# Fitting a nanobody to a loop-rich site on DinB

A site built mostly from loops poses a chemical problem. Its backbone groups and polar side chains already bond well with water, so a binder must replace the hydrogen bonds it displaces while covering the nonpolar surface between them. Here the target is damage-inducible protein DinB from Rhodobacterales, and the binder is a nanobody. All structures are models, and every verdict on binding is a prediction drawn from them rather than a measurement.

Target sequence: MISAEYCRLMARYNSWQNGSLVTAADGLTNADRWKDRGAFFQSIAATLNHLYWADALMLERLKGNPRPEDNIRHSLTSPSDWDEFKTLRSQRNEEIEDWAAQLRDVELCGMLAWYPGDGSTRIEKPKALCAIELFNHQTHHRGQIHAMLTAAGARPEATDLSMLP

Starting nanobody: QVQLVESGGGLVQAGGSLRLSCAASGRTDSINVMGWFRQAPGKEREFVAVVFVRIGMTDYAHSVKGRFTISRDNAKNTVYLQMNSLKPEDTAVYYCAVALTIKPYSEMDYWGQGTQVTVSS

Folding the sequences together gives this model.
Amino acid sequence: MISAEYCRLMARYNSWQNGSLVTAADGLTNADRWKDRGAFFQSIAATLNHLYWADALMLERLKGNPRPEDNIRHSLTSPSDWDEFKTLRSQRNEEIEDWAAQLRDVELCGMLAWYPGDGSTRIEKPKALCAIELFNHQTHHRGQIHAMLTAAGARPEATDLSMLP
Amino acid sequence: QVQLVESGGGLVQAGGSLRLSCAASGRTDSINVMGWFRQAPGKEREFVAVVFVRIGMTDYAHSVKGRFTISRDNAKNTVYLQMNSLKPEDTAVYYCAVALTIKPYSEMDYWGQGTQVTVSS
Repeated sequence: MISAEYCRLMARYNSWQNGSLVTAADGLTNADRWKDRGAFFQSIAATLNHLYWADALMLERLKGNPRPEDNIRHSLTSPSDWDEFKTLRSQRNEEIEDWAAQLRDVELCGMLAWYPGDGSTRIEKPKALCAIELFNHQTHHRGQIHAMLTAAGARPEATDLSMLP
Repeated sequence: QVQLVESGGGLVQAGGSLRLSCAASGRTDSINVMGWFRQAPGKEREFVAVVFVRIGMTDYAHSVKGRFTISRDNAKNTVYLQMNSLKPEDTAVYYCAVALTIKPYSEMDYWGQGTQVTVSS
């Protein structure tokens, strides 16, 4: 389905694109980052927070944690401090790159299992599919953030994967 | 204007359960976040649980996750907090709060008067 080299490429792309969006958002006021702009999560800030915590949950599943929600709070409104968010997002980007750097092709052939936050029904999916979903989910929400940023007058960098430095 | 009325507080022994209700009235069509906060004696008010009304997502403080459940009646502007496995440290005045937009919880727009929950050992 996919290779470990695909995951390494996409981890670098995600770090680049997350950095681009954070830099563009850094140029806005805090009020502008939280302004309801009609997106699914309303604002730039809430969508960034969602993506940060979703990355945390998905990465923990990929690392083999069957109950990641025991210790990870998925929040739209935390962190509320912009400087704190920038630090946390950068650290998550490096964590995803480190995961991808250590990944071997054989690890993508197996199944991944976890329990939803309520602890009820065990979910089991191909690990390769879960890795694809991490990157696909990021791109989906980055599209929402990019649209809000350009509407606000910010100018993120190019998004073409072929332009990855 | 939004008015919030809490009910369901009381005295309960450790390990017991309570269900809080909060009814919203007034201009309720603008509400996007509904939830619960609490304040124990000598402490700052703290976040307990919220529901993001239009998208159905919930958020819980770590200290209550797995024991408390927030829910909403879709036909009414009422939010509930089911509190199970109660502990003495859950003793506090519980406040209902709403926000008109998704924003940091320190910036909630309307607050109820609070209802006392006391958990005895």

Numbering runs sequentially along each chain, without an antibody scheme. Substitutions are always in the binder, and the residues they contact belong to the target. Each variant is made from the running best and compared with it.

## CDR2 and CDR3 around target L76

The first variant has F to Y at position 52 and T to L at position 58, both in CDR2. F52 packs against target L76 and T77, while T58 has no steady partner. With these substitutions, the complex is predicted to form more readily. Y52 still covers L76 and now hydrogen-bonds to its backbone, whereas L58 only grazes H74. The added hydroxyl is a plausible reason, though the two effects cannot be separated. Both substitutions are carried forward.

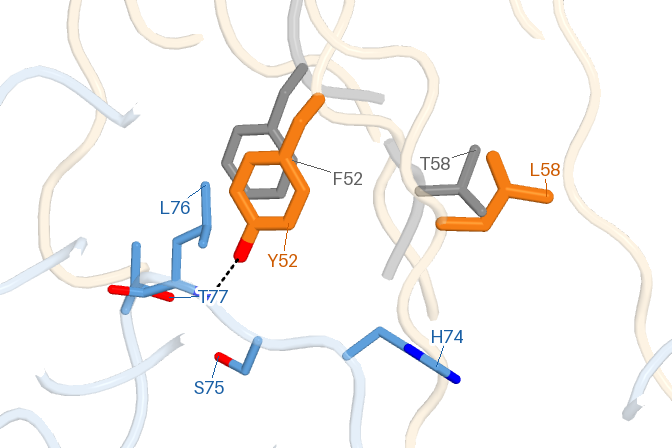
F to Y at 52 and T to L at 58 near target H74 to T77, with old side chains gray, new ones orange and target residues blue. Each close-up shows one of several predicted models, with close polar atoms joined by dashes; a bond that most other predictions lack is treated as absent in the text.

In CDR3, the next variant has I to L at position 102 and S to D at position 106. I102 lies against Q42 and L76 and bonds to Q42 through its backbone; S106 has no lasting contact. Predicted binding is stronger, and both are kept. L102 gives up that bond but adds packing on W34 and T77, while D106 finds no partner. Binder R54 also gains a salt bridge to D36, although P104 and Y105 lose some packing. Leucine, branching farther from the backbone, may fit this nonpolar patch better.

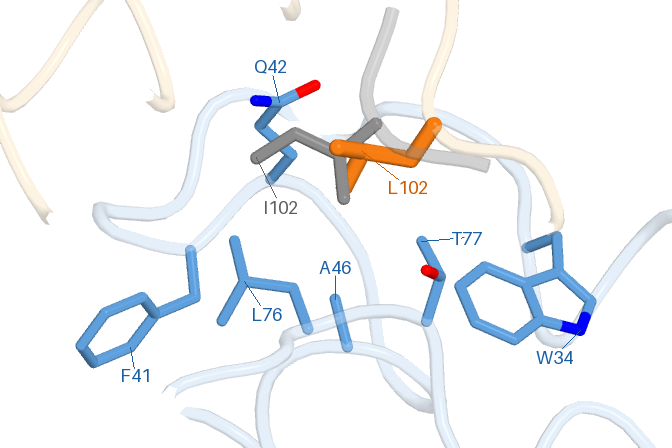
I to L at 102 among target W34, Q42, L76 and T77.

## The target's Q42 region and R73 loop

N to D at position 32, in CDR1, comes with D to T at position 59, in CDR2. N32 hydrogen-bonds to Q42. D59 lies along R73 to S75, forming a salt bridge with R73 and a hydrogen bond to the H74 backbone. This binder is predicted to fall far short of the running best. It has no reliable placement on the target, so its contacts are unknown, but threonine cannot replace a salt bridge.

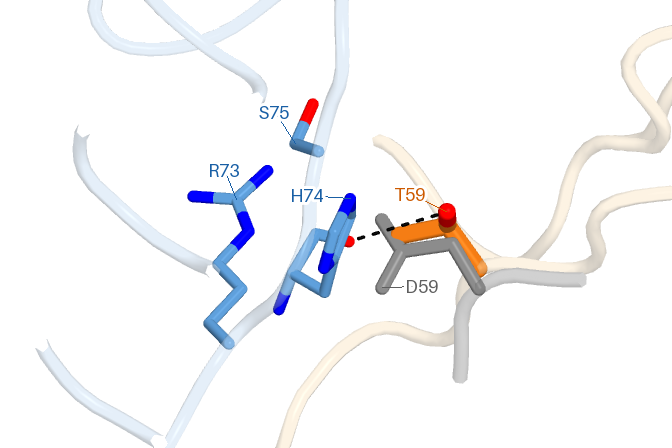
D to T at 59 beside target R73, H74 and S75.

Another variant combines R to S at position 54, L to T at position 102 and P to S at position 104. R54 pairs with D36 and touches Q42, L102 occupies its patch, and P104 rests on S80. Binding is expected to decrease sharply. The binder docks differently: S54 has no steady contact, T102 meets F40, and S104 brushes Q42. Small polar side chains probably offer too little surface to hold the earlier arrangement.

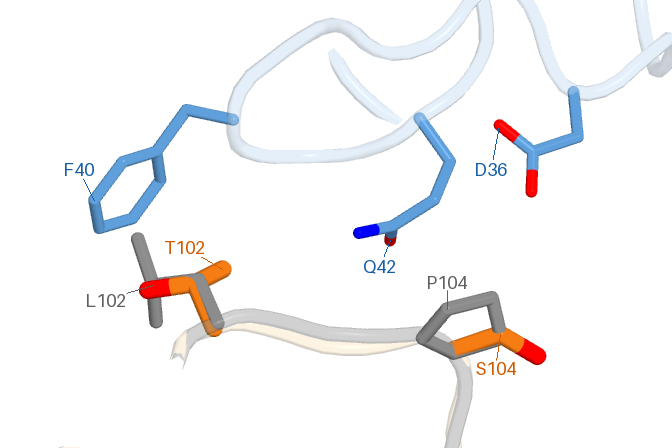
L to T at 102 and P to S at 104, with the binders superimposed, near target D36, F40 and Q42.

Within CDR2, R to L at position 54, L to H at position 58 and D to E at position 59 alter the partners of D36, H74 (a faint contact) and R73, respectively. The complex is predicted to form far less readily, and no dependable structure emerges. Glutamate keeps the charge, but its extra carbon may misplace the carboxylate; the other substitutions could also be responsible.

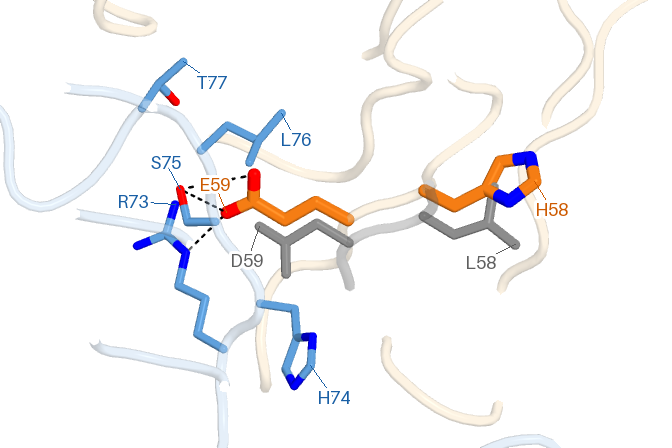
D to E at 59 and L to H at 58 along target R73 to T77.

R to T at position 54 and D to Y at position 59 replace the residues paired with D36 and R73. Modelled binding is much weaker, with the binder's position uncertain. Neither new side chain is charged, so losing both salt bridges is a reasonable explanation.

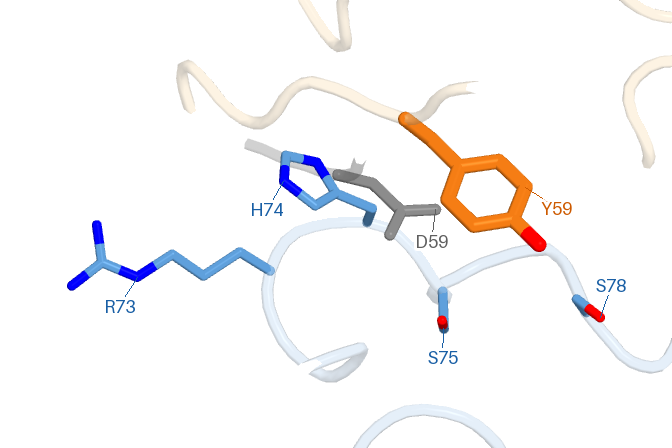
D to Y at 59 near target R73, H74, S75 and S78.

Y to M at position 52 and D to S at position 59 change the residues that bond to the backbones of L76 and H74. The variant is predicted to underperform the running best badly and has no settled docking. Methionine lacks the hydroxyl and serine the charge, which may loosen the hold on this loop at two points.

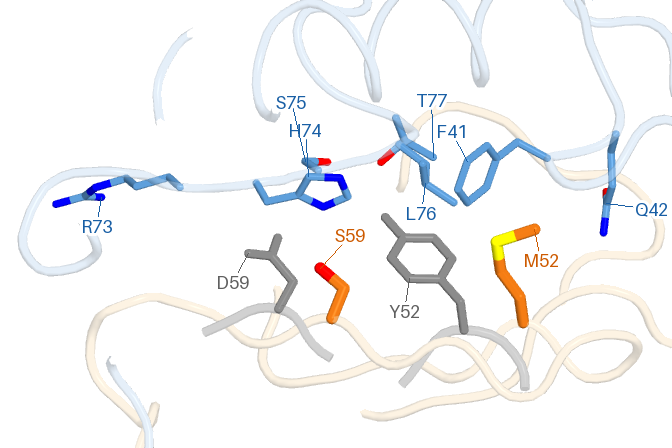
Y to M at 52 and D to S at 59 along target R73 to T77.

Next come Y to W at position 52, M to H at position 57 and L to T at position 58. Y52 covers S75 and L76, M57 covers H74 and L76, and L58 skims H74. Binding is expected to drop steeply, and the model cannot place the binder with confidence. A bulkier ring and a polar replacement for methionine may both fit poorly around L76.

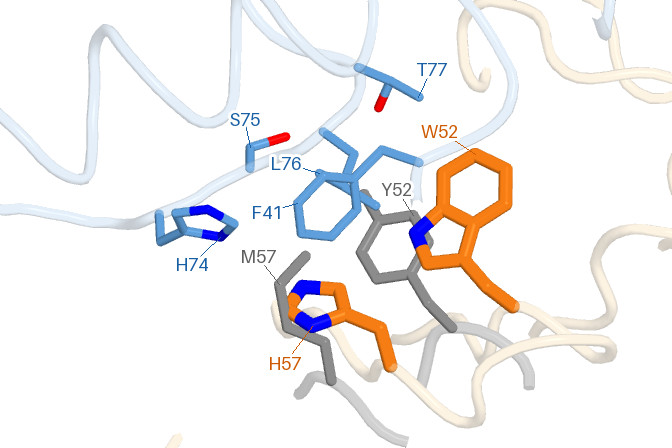
Y to W at 52 and M to H at 57 beside target H74 to T77.

## The surface around target W34 and T77

R to E at position 54 accompanies L to D at position 102, replacing the partner of D36 and the leucine against W34, Q42, L76 and T77. The complex is predicted to form much less readily, without a well-defined geometry. E54 could repel D36, and burying D102 would carry a cost in lost hydration.

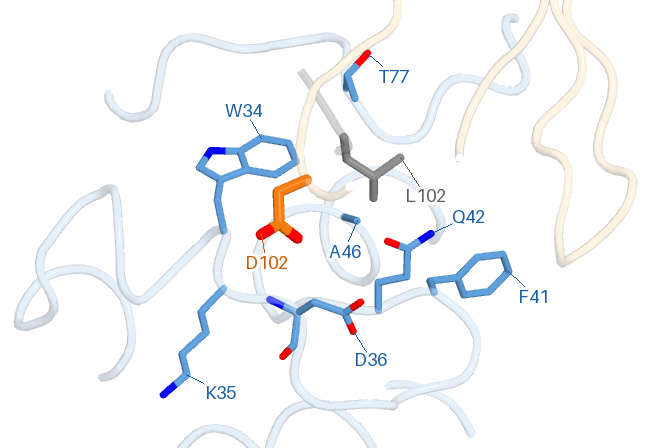
L to D at 102, superimposed on the running best's complex, near target W34, D36, Q42 and T77.

D to E at position 59 returns with L to K at position 102, changing the R73 salt bridge and the same leucine. Computed binding is far weaker, and the docking is unresolved. Lysine has a long hydrocarbon stem, but its charged tip probably suits this patch poorly.

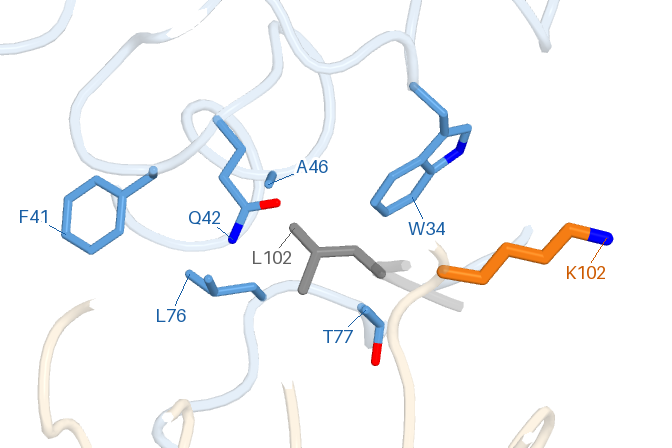
L to K at 102, superimposed on the running best's complex, near target W34, Q42, L76 and T77.

Y to F at position 52 and L to P at position 102 alter two residues that pack on L76. This binder is predicted to trail the running best by a wide margin, with no trustworthy placement. The starting design docks with F52, so suspicion falls more on proline, which shortens the side chain's reach and constrains the backbone.

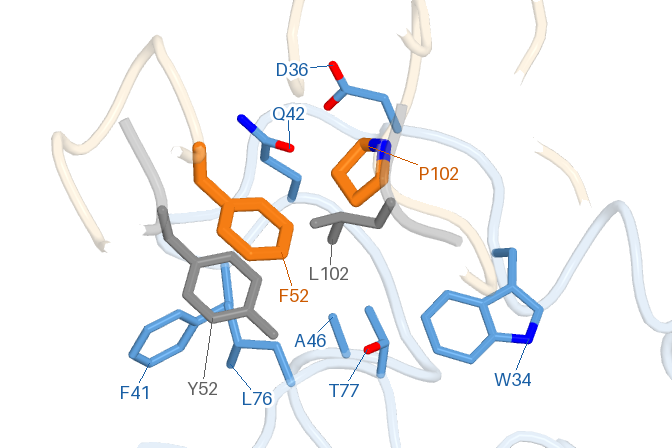
L to P at 102 and Y to F at 52 near target W34, Q42, L76 and T77.

N to Y at position 32 and P to H at position 104 replace the hydrogen bond partner of Q42 and the proline resting on S80. Binding is expected to decrease greatly. No convincing complex is available to explain why, though losing proline may relax the shape of CDR3.

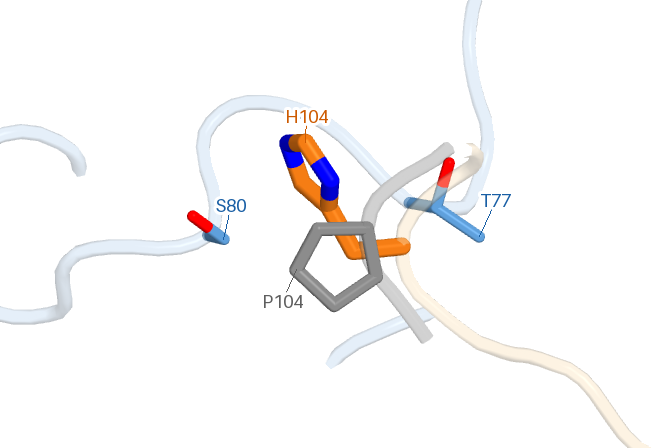
P to H at 104 beside target T77 and S80.

L to S at position 102 comes with Y to L at position 105. L102 packs broadly, whereas Y105 only brushes R73, S75 and T77. The complex is predicted to form far less readily, and its arrangement is uncertain. Serine would probably leave much of leucine's space empty.

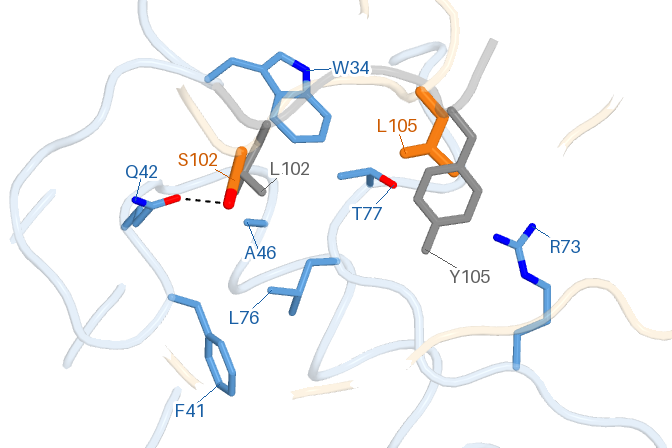
L to S at 102 and Y to L at 105 near target W34, Q42, R73, L76 and T77.

R to K at position 54 and L to K at position 102 put lysines at the D36 contact and the nonpolar patch. Predicted binding is much weaker, again without a credible docking. Position 54 stays positive, so charge at 102 is the likelier problem.

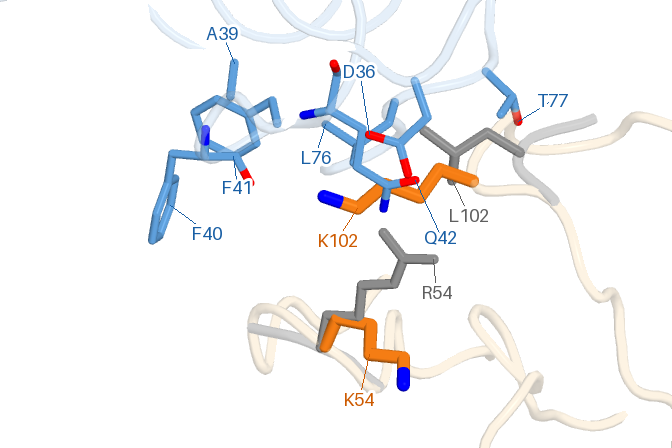
L to K at 102 and R to K at 54, superimposed on the running best's complex, near target D36, Q42, L76 and T77.

## Contacts with target R73, Q42 and S80

D to N at position 59 and P to A at position 104 change the partners of R73 and S80. The variant is predicted to underperform the running best severely. N59 hydrogen-bonds to S75 but loses the salt bridge and the bond to H74. A104 touches W34 as L102 leaves it, and binder Y105 and D106 gain bonds to S80 and T77. Asparagine is nearly aspartate's shape, which suggests that the charge matters, although alanine may contribute.

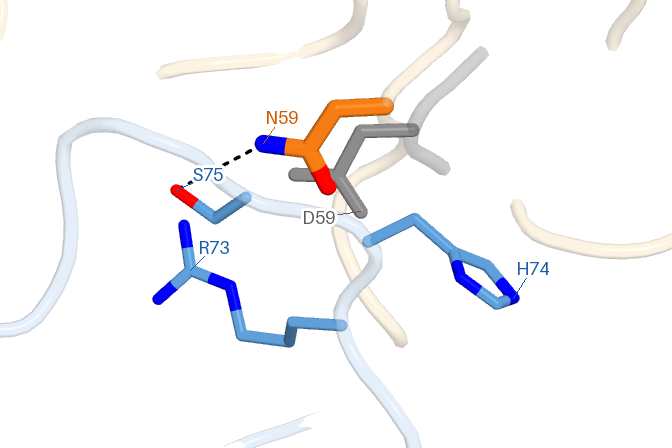
D to N at 59 beside target R73, H74 and S75.

Another variant has N to F at position 32, L to H at position 100 and Y to H at position 105. N32 bonds to Q42, L100 has no steady partner, and Y105 makes only glancing contacts. Binding is expected to increase, and all three are carried forward. F32 packs on Q42, and the backbones of H100 and L102 bond to it. H105 packs on S80 with a backbone hydrogen bond, and P104 regains W34. Better seating of CDR3 may outweigh the loss of R54's salt bridge, but no single substitution can take the credit.

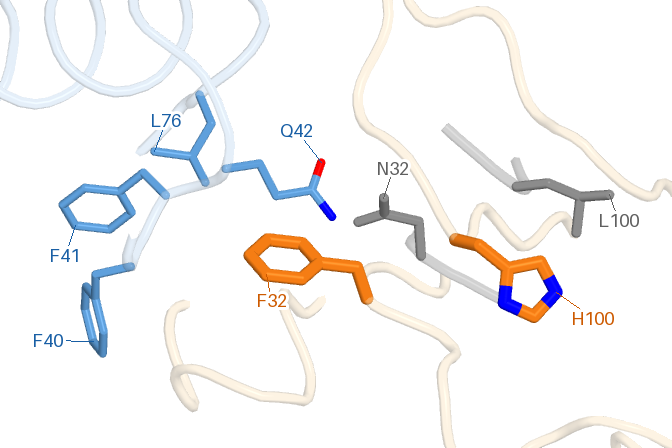
N to F at 32 and L to H at 100 near target F40, F41, Q42 and L76.

P to H at position 104 is now paired with D to P at position 106. Here P104 packs on W34 and S80, and D106 hydrogen-bonds to T77. The complex is predicted to form much less readily. H104 reaches N30 and W34, and P106 lies on T77 and S80, but the T77 bond is gone and binder H105 loses S80. Moving the proline probably reshapes the loop unfavorably.

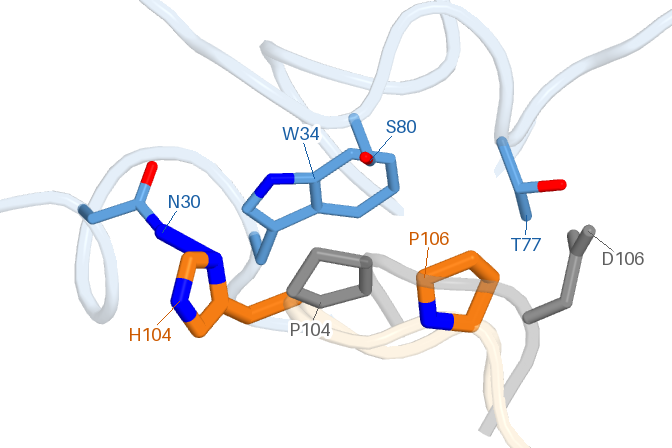
P to H at 104 and D to P at 106 near target N30, W34, T77 and S80.

F to H at position 32 and L to D at position 58 replace the ring on Q42 and the leucine skimming H74. Modelled binding is far weaker. H32 and D58 only graze those partners. Binder H100 loses its bond to Q42 and H105 leaves S80, despite new bonds from Y52 and H105 to T77. Phenylalanine may help seat CDR3, though the new charge at 58 could also matter.

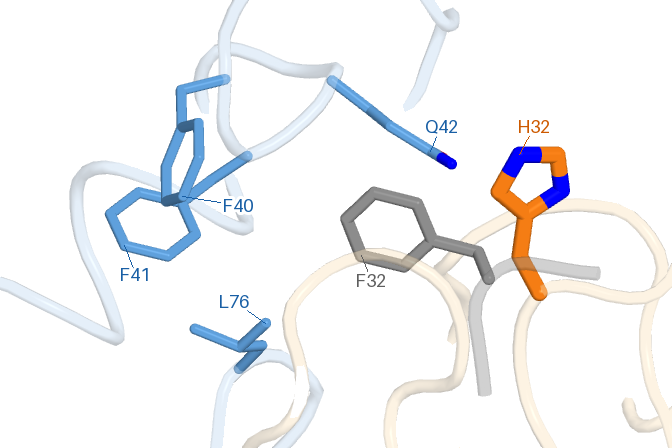
F to H at 32 near target F40, F41, Q42 and L76.

## The whole interface

The overall best is the variant that introduces F32, H100 and H105 while retaining Y52, L58, L102 and D106. Its interface is modelled with confidence, and it is predicted to bind far better than the starting nanobody.

Final sequence: QVQLVESGGGLVQAGGSLRLSCAASGRTDSIFVMGWFRQAPGKEREFVAVVYVRIGMLDYAHSVKGRFTISRDNAKNTVYLQMNSLKPEDTAVYYCAVAHTLKPHDEMDYWGQGTQVTVSS

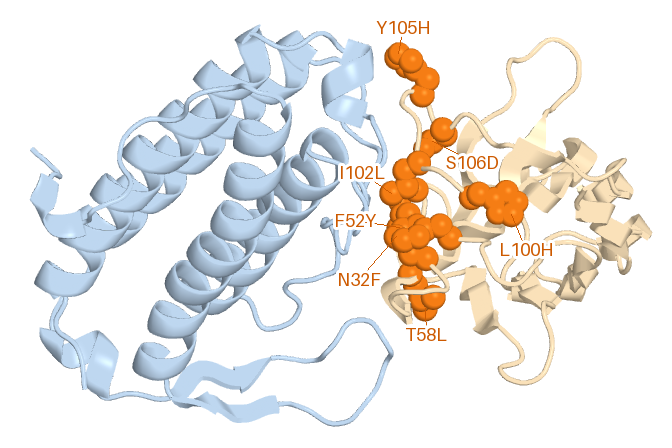
The final complex, with the target pale blue, the binder pale orange and side chains that differ from the start shown as orange spheres.

The predictions favor a binder that holds the target's R73 to T77 loop while engaging Q42 and S80. In CDR2, that means aspartate at 59 for R73 and the H74 backbone, and tyrosine at 52 for L76. Nonpolar M57 and I55 cover L76 and the F40–F41 pair, and framework F47 and K65 add contacts, though I55, F47 and K65 are never varied. Around Q42, the predictions favor phenylalanine at 32, leucine at 102 and backbone bonds from 100 and 102. P104 covers W34, H105 meets S80, and D106 bonds to T77. The salt bridge from binder R54 appears dispensable.

They disfavor replacing D59, even with glutamate or asparagine, putting charged or small residues at 102, and removing P104. Because every variant combines substitutions, these preferences are inferences, best supported where the same pattern recurs with different companions.